# Reshaping a minibinder for a Brevibacillus SMI1/KNR4 protein

The target is an SMI1/KNR4 family protein from Brevibacillus: MNDSLVASILKGLKDRLDENNSMAVQLDKGVVYRAVFTFNPPATEQEVVQFENELTVRLPADFRSFLLLHNGAQLFQDEKAGGGYKLLSLERIKDRYYKFKDMPKNLLPVSRNNGDYFFIDADRVRRGSRNYLVRFDHEDDLCDVNLNFETWLDRLIISQGAAFWEWE

The starting minibinder is: MPSDSLEMIRKIARLLGENLSPAKLEFIIIYLYDLIEDNEEMLKKTGDSEFKEEIKIAKELLKKYKKLQKEAEKKR

Every structure and every change in binding described here comes from computation, with nothing measured.

## 1. F27→Q

The predicted effect of F27→Q on binding is neutral, so the starting design remains the baseline, the best design so far. In the binder's second helix, F27 rests against the target's F100, G115, Y117 and F136. Glutamine keeps only F136 but adds a hydrogen bond to the target's D140, which may offset the lost aromatic packing.

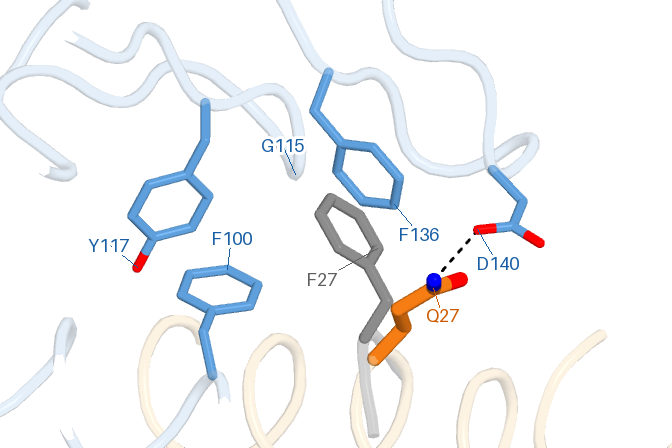
F27→Q near the target's F100, Y117, F136 and D140, with the old side chain gray, the new one orange and target residues blue. Each close-up shows one of several predicted models, with close polar atoms joined by dashes; the description keeps to bonds found in a majority of the models.

## 2. F27→W and K45→H

This variant looks no better and no worse than the baseline in the predictions. Tryptophan trades the target's F100 and Y117 for H138 and a hydrogen bond to the G115 backbone. Farther along the second helix, histidine loses the hydrogen bond K45 made to the target's Q77. The replacements could each be harmless, or they could cancel out.

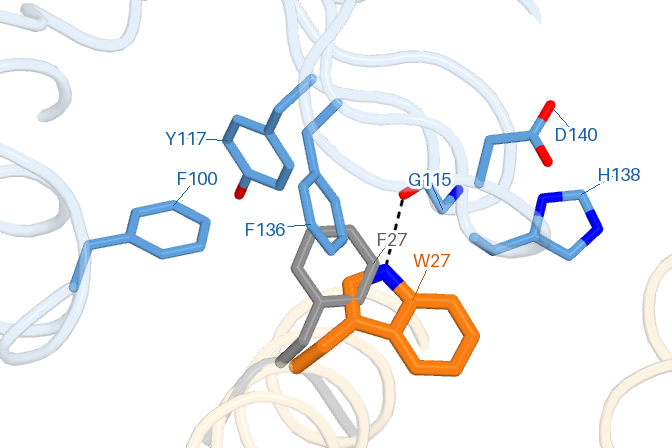
F27→W among the target's F100, G115, Y117, F136 and H138.

## 3. E73→D

With E73→D, the variant is expected to match the baseline, and it is not kept. Position 73 lies in the binder's third helix, and neither acid makes a lasting contact with the target in this design, so shortening it has little to disturb.

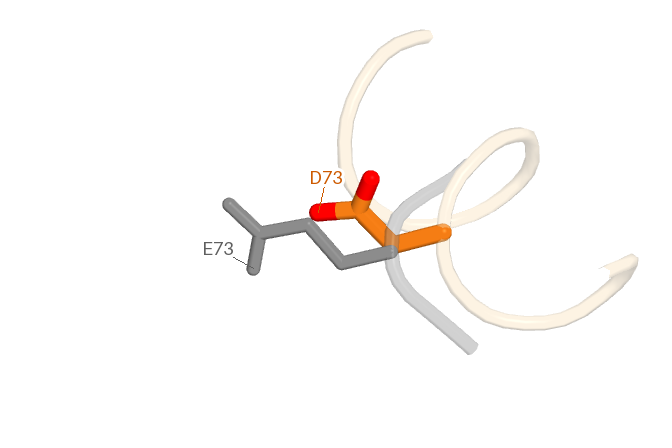
E73→D, with no target residue close enough to be drawn.

## 4. F27→W

On its own, F27→W has essentially no computed effect on binding. The larger ring again touches the target's G115, F136 and H138 and bonds to the G115 backbone, giving up F100 and Y117. This makes it likely that K45→H was also close to neutral in variant 2. The baseline keeps its phenylalanine.

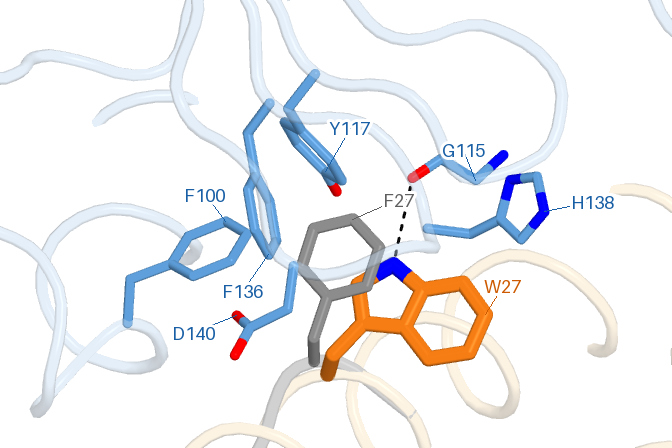
F27→W beside the target's G115, F136 and H138.

## 5. D38→Q

The D38→Q variant looks like a worse binder than the baseline in the model. From the second helix, D38 forms salt bridges with K86 and R112 on the target's strands. Glutamine can still hydrogen-bond to R112, but it has no charge to pair with either residue. That lost charge is the likely cost.

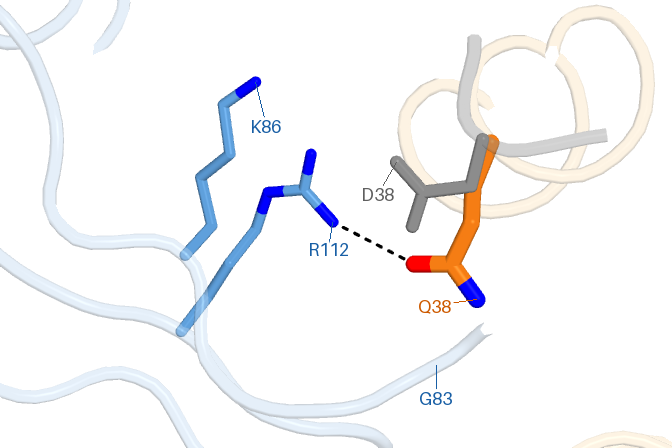
D38→Q facing the target's K86 and R112.

## 6. E26→D

With E26→D, the variant is predicted to outperform the baseline, and it becomes the new one. Both acids, early in the second helix, hydrogen-bond to the backbone of the target's K101 and D102, and both sit near D102's like charge. Aspartate keeps those bonds with a shorter side chain, though it no longer leans on K101.

Elsewhere, the binder's P22 now touches the target's D102, and its E73 forms a salt bridge with K101. A plausible reading is that the shorter acid lets the binder settle more snugly against this loop.

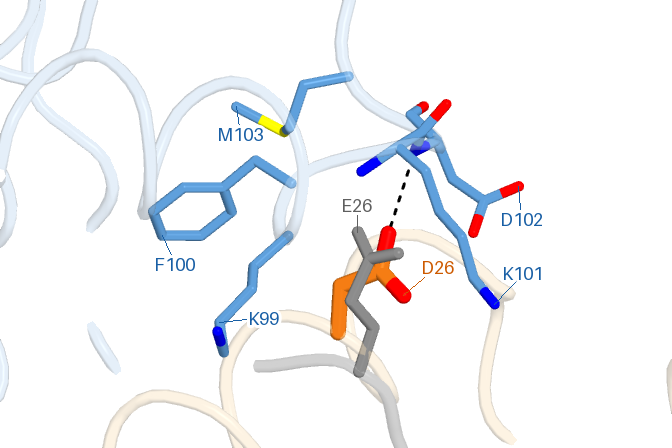
E26→D at the target's F100, K101 and D102.

## 7. E73→R

The modelled effect of E73→R on binding is negligible, and the baseline stands. Reversing the charge swaps a salt bridge to the target's K101 for one to D102, while placing arginine near K101's positive charge. Because the loop offers both charges side by side, either kind of residue seems able to find a partner.

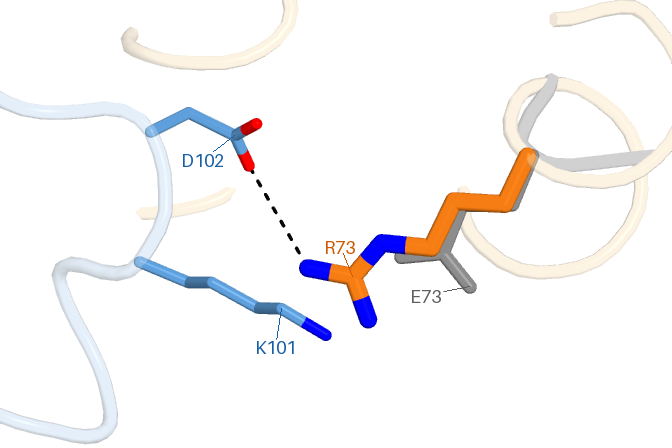
E73→R next to the target's K101 and D102.

## 8. K11→A

The K11→A variant is predicted to bind about as well as the baseline and is set aside. K11, in the binder's first helix, forms a salt bridge with the target's E139, and alanine makes no stable contact. That pairing apparently adds little, as is common for salt bridges exposed to water.

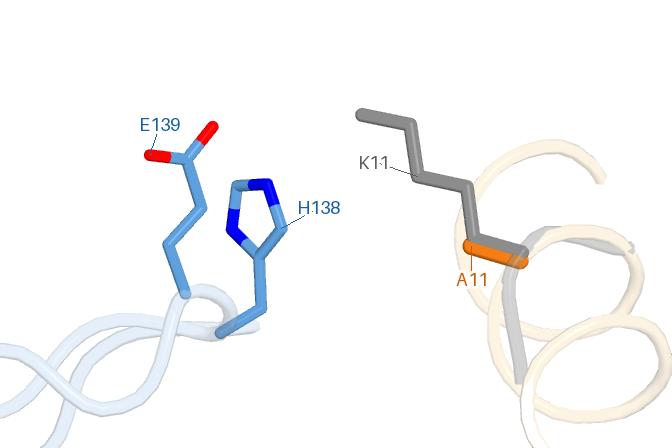
K11→A near the target's H138 and E139.

## 9. D26→Y and E41→Y

Against this variant, the baseline is expected to remain the better binder. Y26 lies against the target's K101 and D102 but loses the hydrogen bonds to their backbone. The binder's P22, Y33 and E73 also lose their contacts with that stretch. Position 41, in the second helix, only grazes the target with either side chain. Suspicion therefore falls on position 26, although the pair cannot be separated.

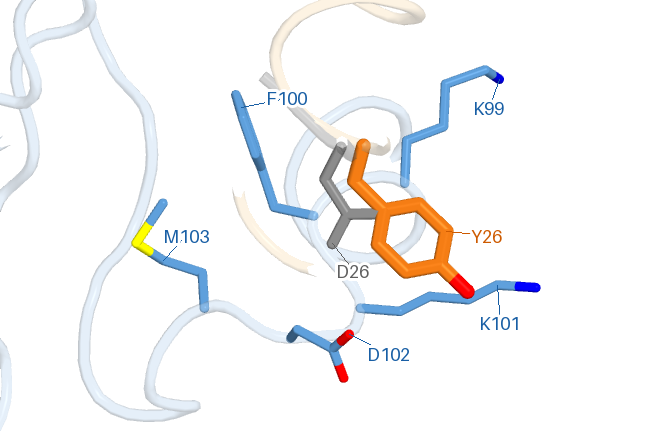
D26→Y at the target's F100, K101 and D102.

## 10. K24→Q

The predicted effect of K24→Q on binding is unfavorable. Near the start of the second helix, K24 donates a hydrogen bond to the backbone of the target's H138, while glutamine finds no lasting partner. Lysine's reach probably matters here, and its positive charge may suit a loop that also carries the acidic D137, E139 and D140.

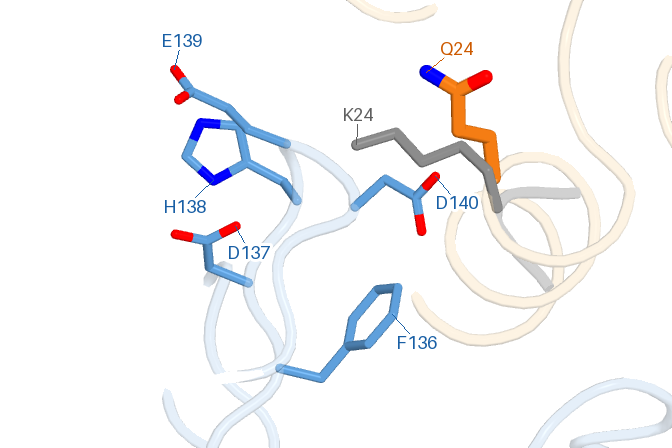
K24→Q beside the target's D137, H138, E139 and D140.

## 11. K24→L and D26→E

This variant looks weaker than the baseline in the predictions. Leucine touches the target's H138 but cannot hydrogen-bond to its backbone. Restoring glutamate at 26 undoes the gains of variant 6: the binder's P22 leaves the target's D102, and its E73 loses K101. That reversal could explain the decline alone, so leucine's share is uncertain.

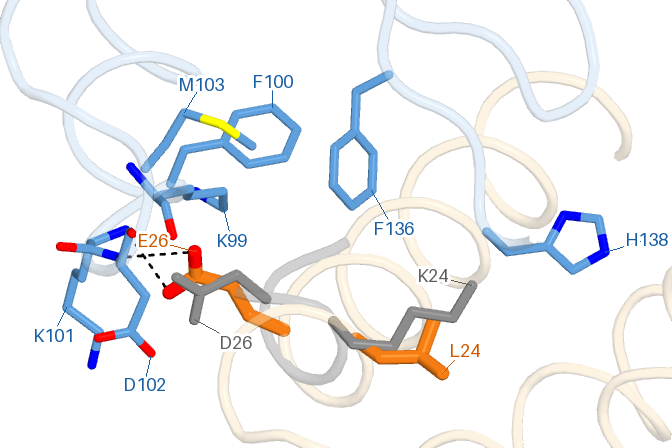
D26→E and K24→L with the target's F100, K101, D102 and H138.

## 12. I30→L

With I30→L, the computed binding is level with the baseline, which keeps isoleucine. From the middle of the second helix, either side chain touches the target's K99 and F100, with leucine exchanging Y117 for R96. Nearby salt bridges rearrange, with both gains and losses. The site seems to accept either shape of hydrophobic residue.

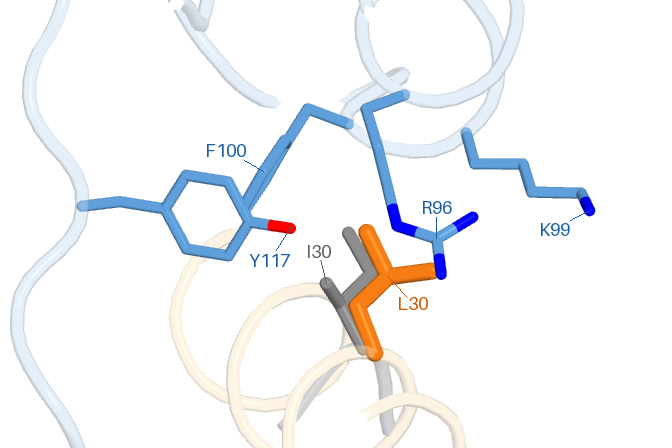
I30→L among the target's R96, K99, F100 and Y117.

## 13. D26→H and F27→M

Together, D26→H and F27→M have an unfavorable predicted effect on binding. Histidine touches the target's K101 but loses aspartate's backbone hydrogen bonds, and the binder's P22 slips off D102. Methionine still reaches the target's aromatic residues F100, Y117 and F136. Since position 27 tolerated other replacements, histidine is the likelier cause, though neither change is tested alone.

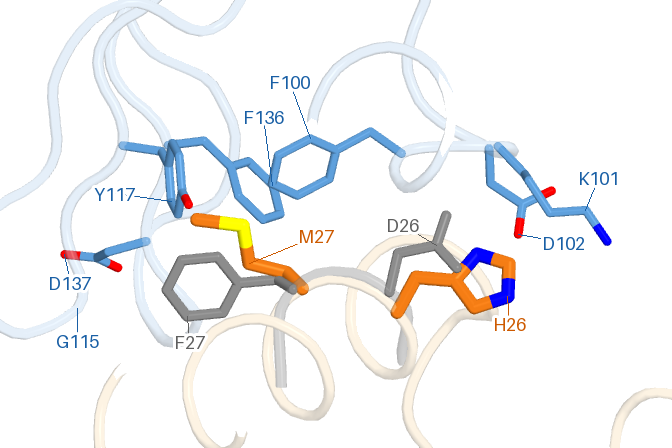
F27→M and D26→H near the target's F100, K101, D102, Y117 and F136.

## 14. K45→L

The K45→L variant looks equivalent to the baseline in the model and is not carried forward. Leucine loses the hydrogen bond to the target's Q77, and the binder's Y31 parts from the target's N114. As variant 2 suggested, the bond to Q77 appears dispensable.

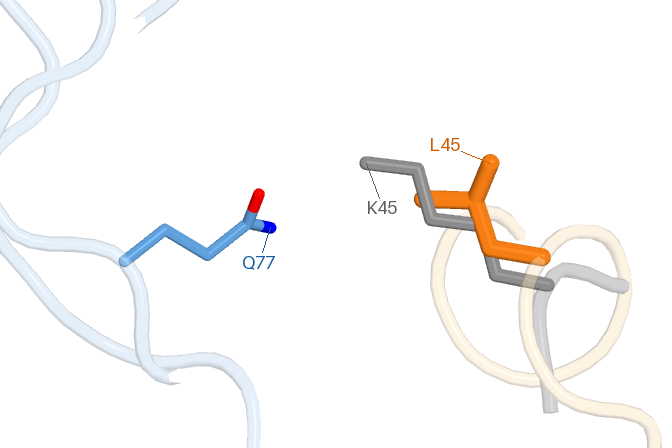
K45→L beside the target's Q77.

## 15. P22→R and F51→W

With these replacements, the variant is predicted to fall behind the baseline. Arginine touches the target's D102, as proline did at the start of the second helix. In the third helix, tryptophan rests on the target's A81, as phenylalanine did. The partners are unchanged, so the contacts do not explain the decline.

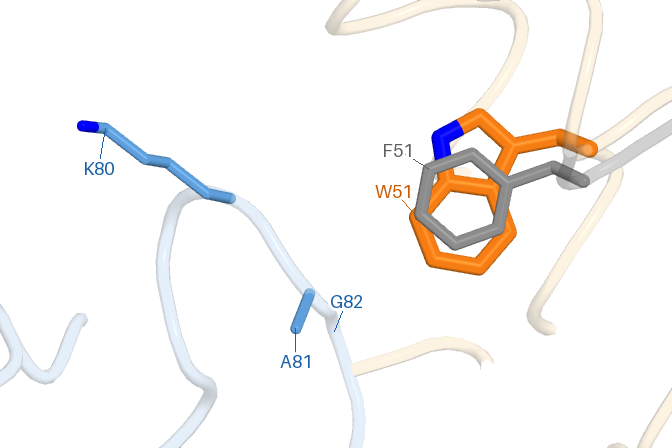
F51→W at the target's K80, A81 and G82.

## 16. M1→T and F51→L

The computed effect of M1→T with F51→L is weaker binding. At the binder's N terminus, methionine has no stable contact, and threonine only brushes the target's N114. Leucine at 51 loses the contact with the target's A81. That loss may be responsible, but the paired replacements leave the question open.

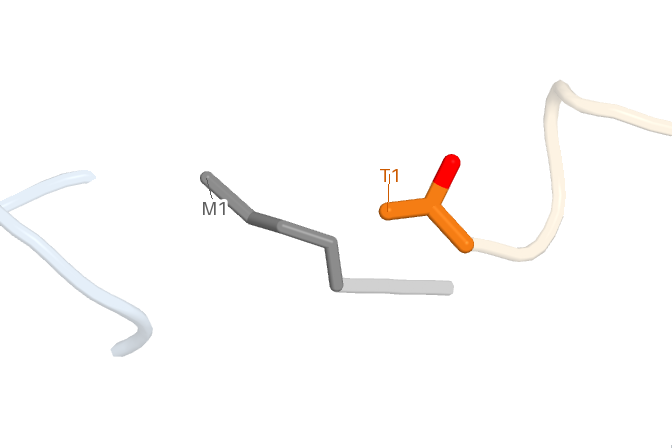
M1→T, with the old binder laid onto the new pose and no target residue close enough to be drawn.

## 17. D34→K

The D34→K variant looks far worse than the baseline as a predicted binder. In the middle of the second helix, D34 forms salt bridges with the target's R96 and R112 and hydrogen-bonds to Y117. With lysine, the model cannot place the binder reliably, so there are no new contacts to read. Putting a positive charge among those arginines most likely turns attraction into repulsion.

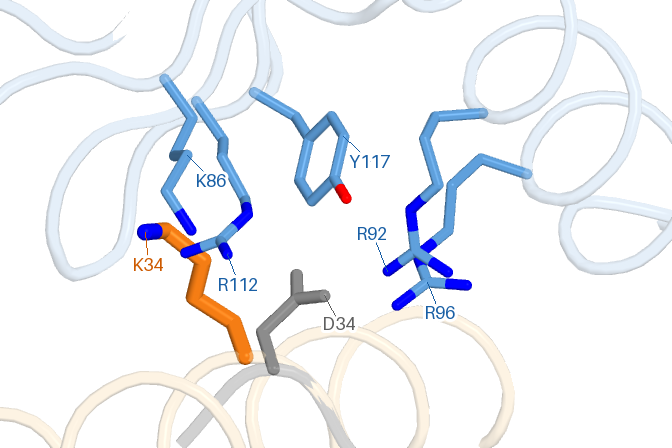
D34→K, laid onto the earlier design's pose, among the target's K86, R92, R96, R112 and Y117.

## 18. Y33→E and E73→D

With Y33→E and E73→D, the variant is expected to outperform the baseline, and both replacements are kept. In the second helix, Y33 merely lay against the target's K99, whereas glutamate forms a salt bridge with it. D73 preserves the salt bridge to the target's K101. The binder's D34 also gains the target's R92, while its E37 loses R96.

The new charge pair at 33 is an appealing explanation. However, E73→D was neutral only in an earlier design where that position made no steady contact, so neither replacement can claim the credit alone.

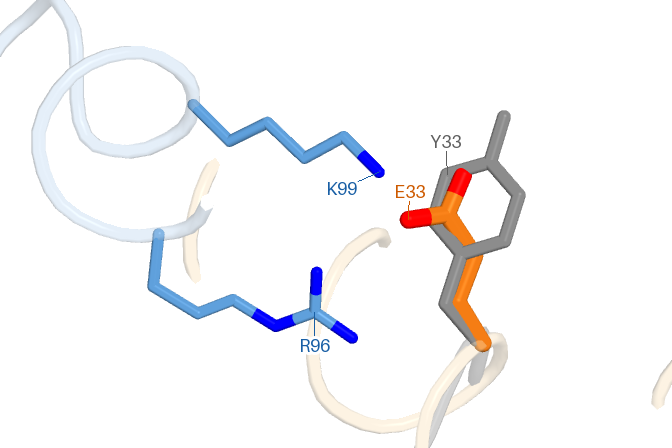
Y33→E near the target's R96 and K99.

## What this target wants

The best design overall carries E26→D, Y33→E and E73→D and is predicted to bind better than the start: MPSDSLEMIRKIARLLGENLSPAKLDFIIIYLEDLIEDNEEMLKKTGDSEFKEEIKIAKELLKKYKKLQKEADKKR

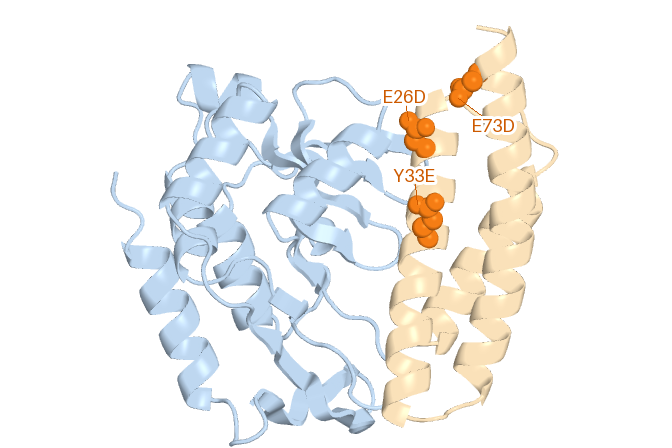
The final complex, with the target pale blue, the binder pale orange and side chains that differ from the start as orange spheres.

Above all, the predictions favor acids along the binder's second helix, facing the target's lysines and arginines. D34 pairs with R92, R96 and R112, and D38 with K86 and R112, while E33 meets K99 and E37 meets R92. Avoid reversing the charge at 34 or neutralizing it at 38.

At binder position 26, they favor a short acid that hydrogen-bonds to the backbone of the target's K101 and D102. Glutamate does less well, as do the variants containing tyrosine or histidine there. At 24, they favor lysine reaching the backbone of the target's H138.

The binder's F27 and I30 cover the target's aromatic patch around F100 and Y117, with some latitude: glutamine or tryptophan is tolerated at 27, and leucine at 30. Positions 11, 45 and 73 are also forgiving. Keeping P22 and F51 is the cautious choice, since predicted binding falls in the variants that replace them, although always alongside another change.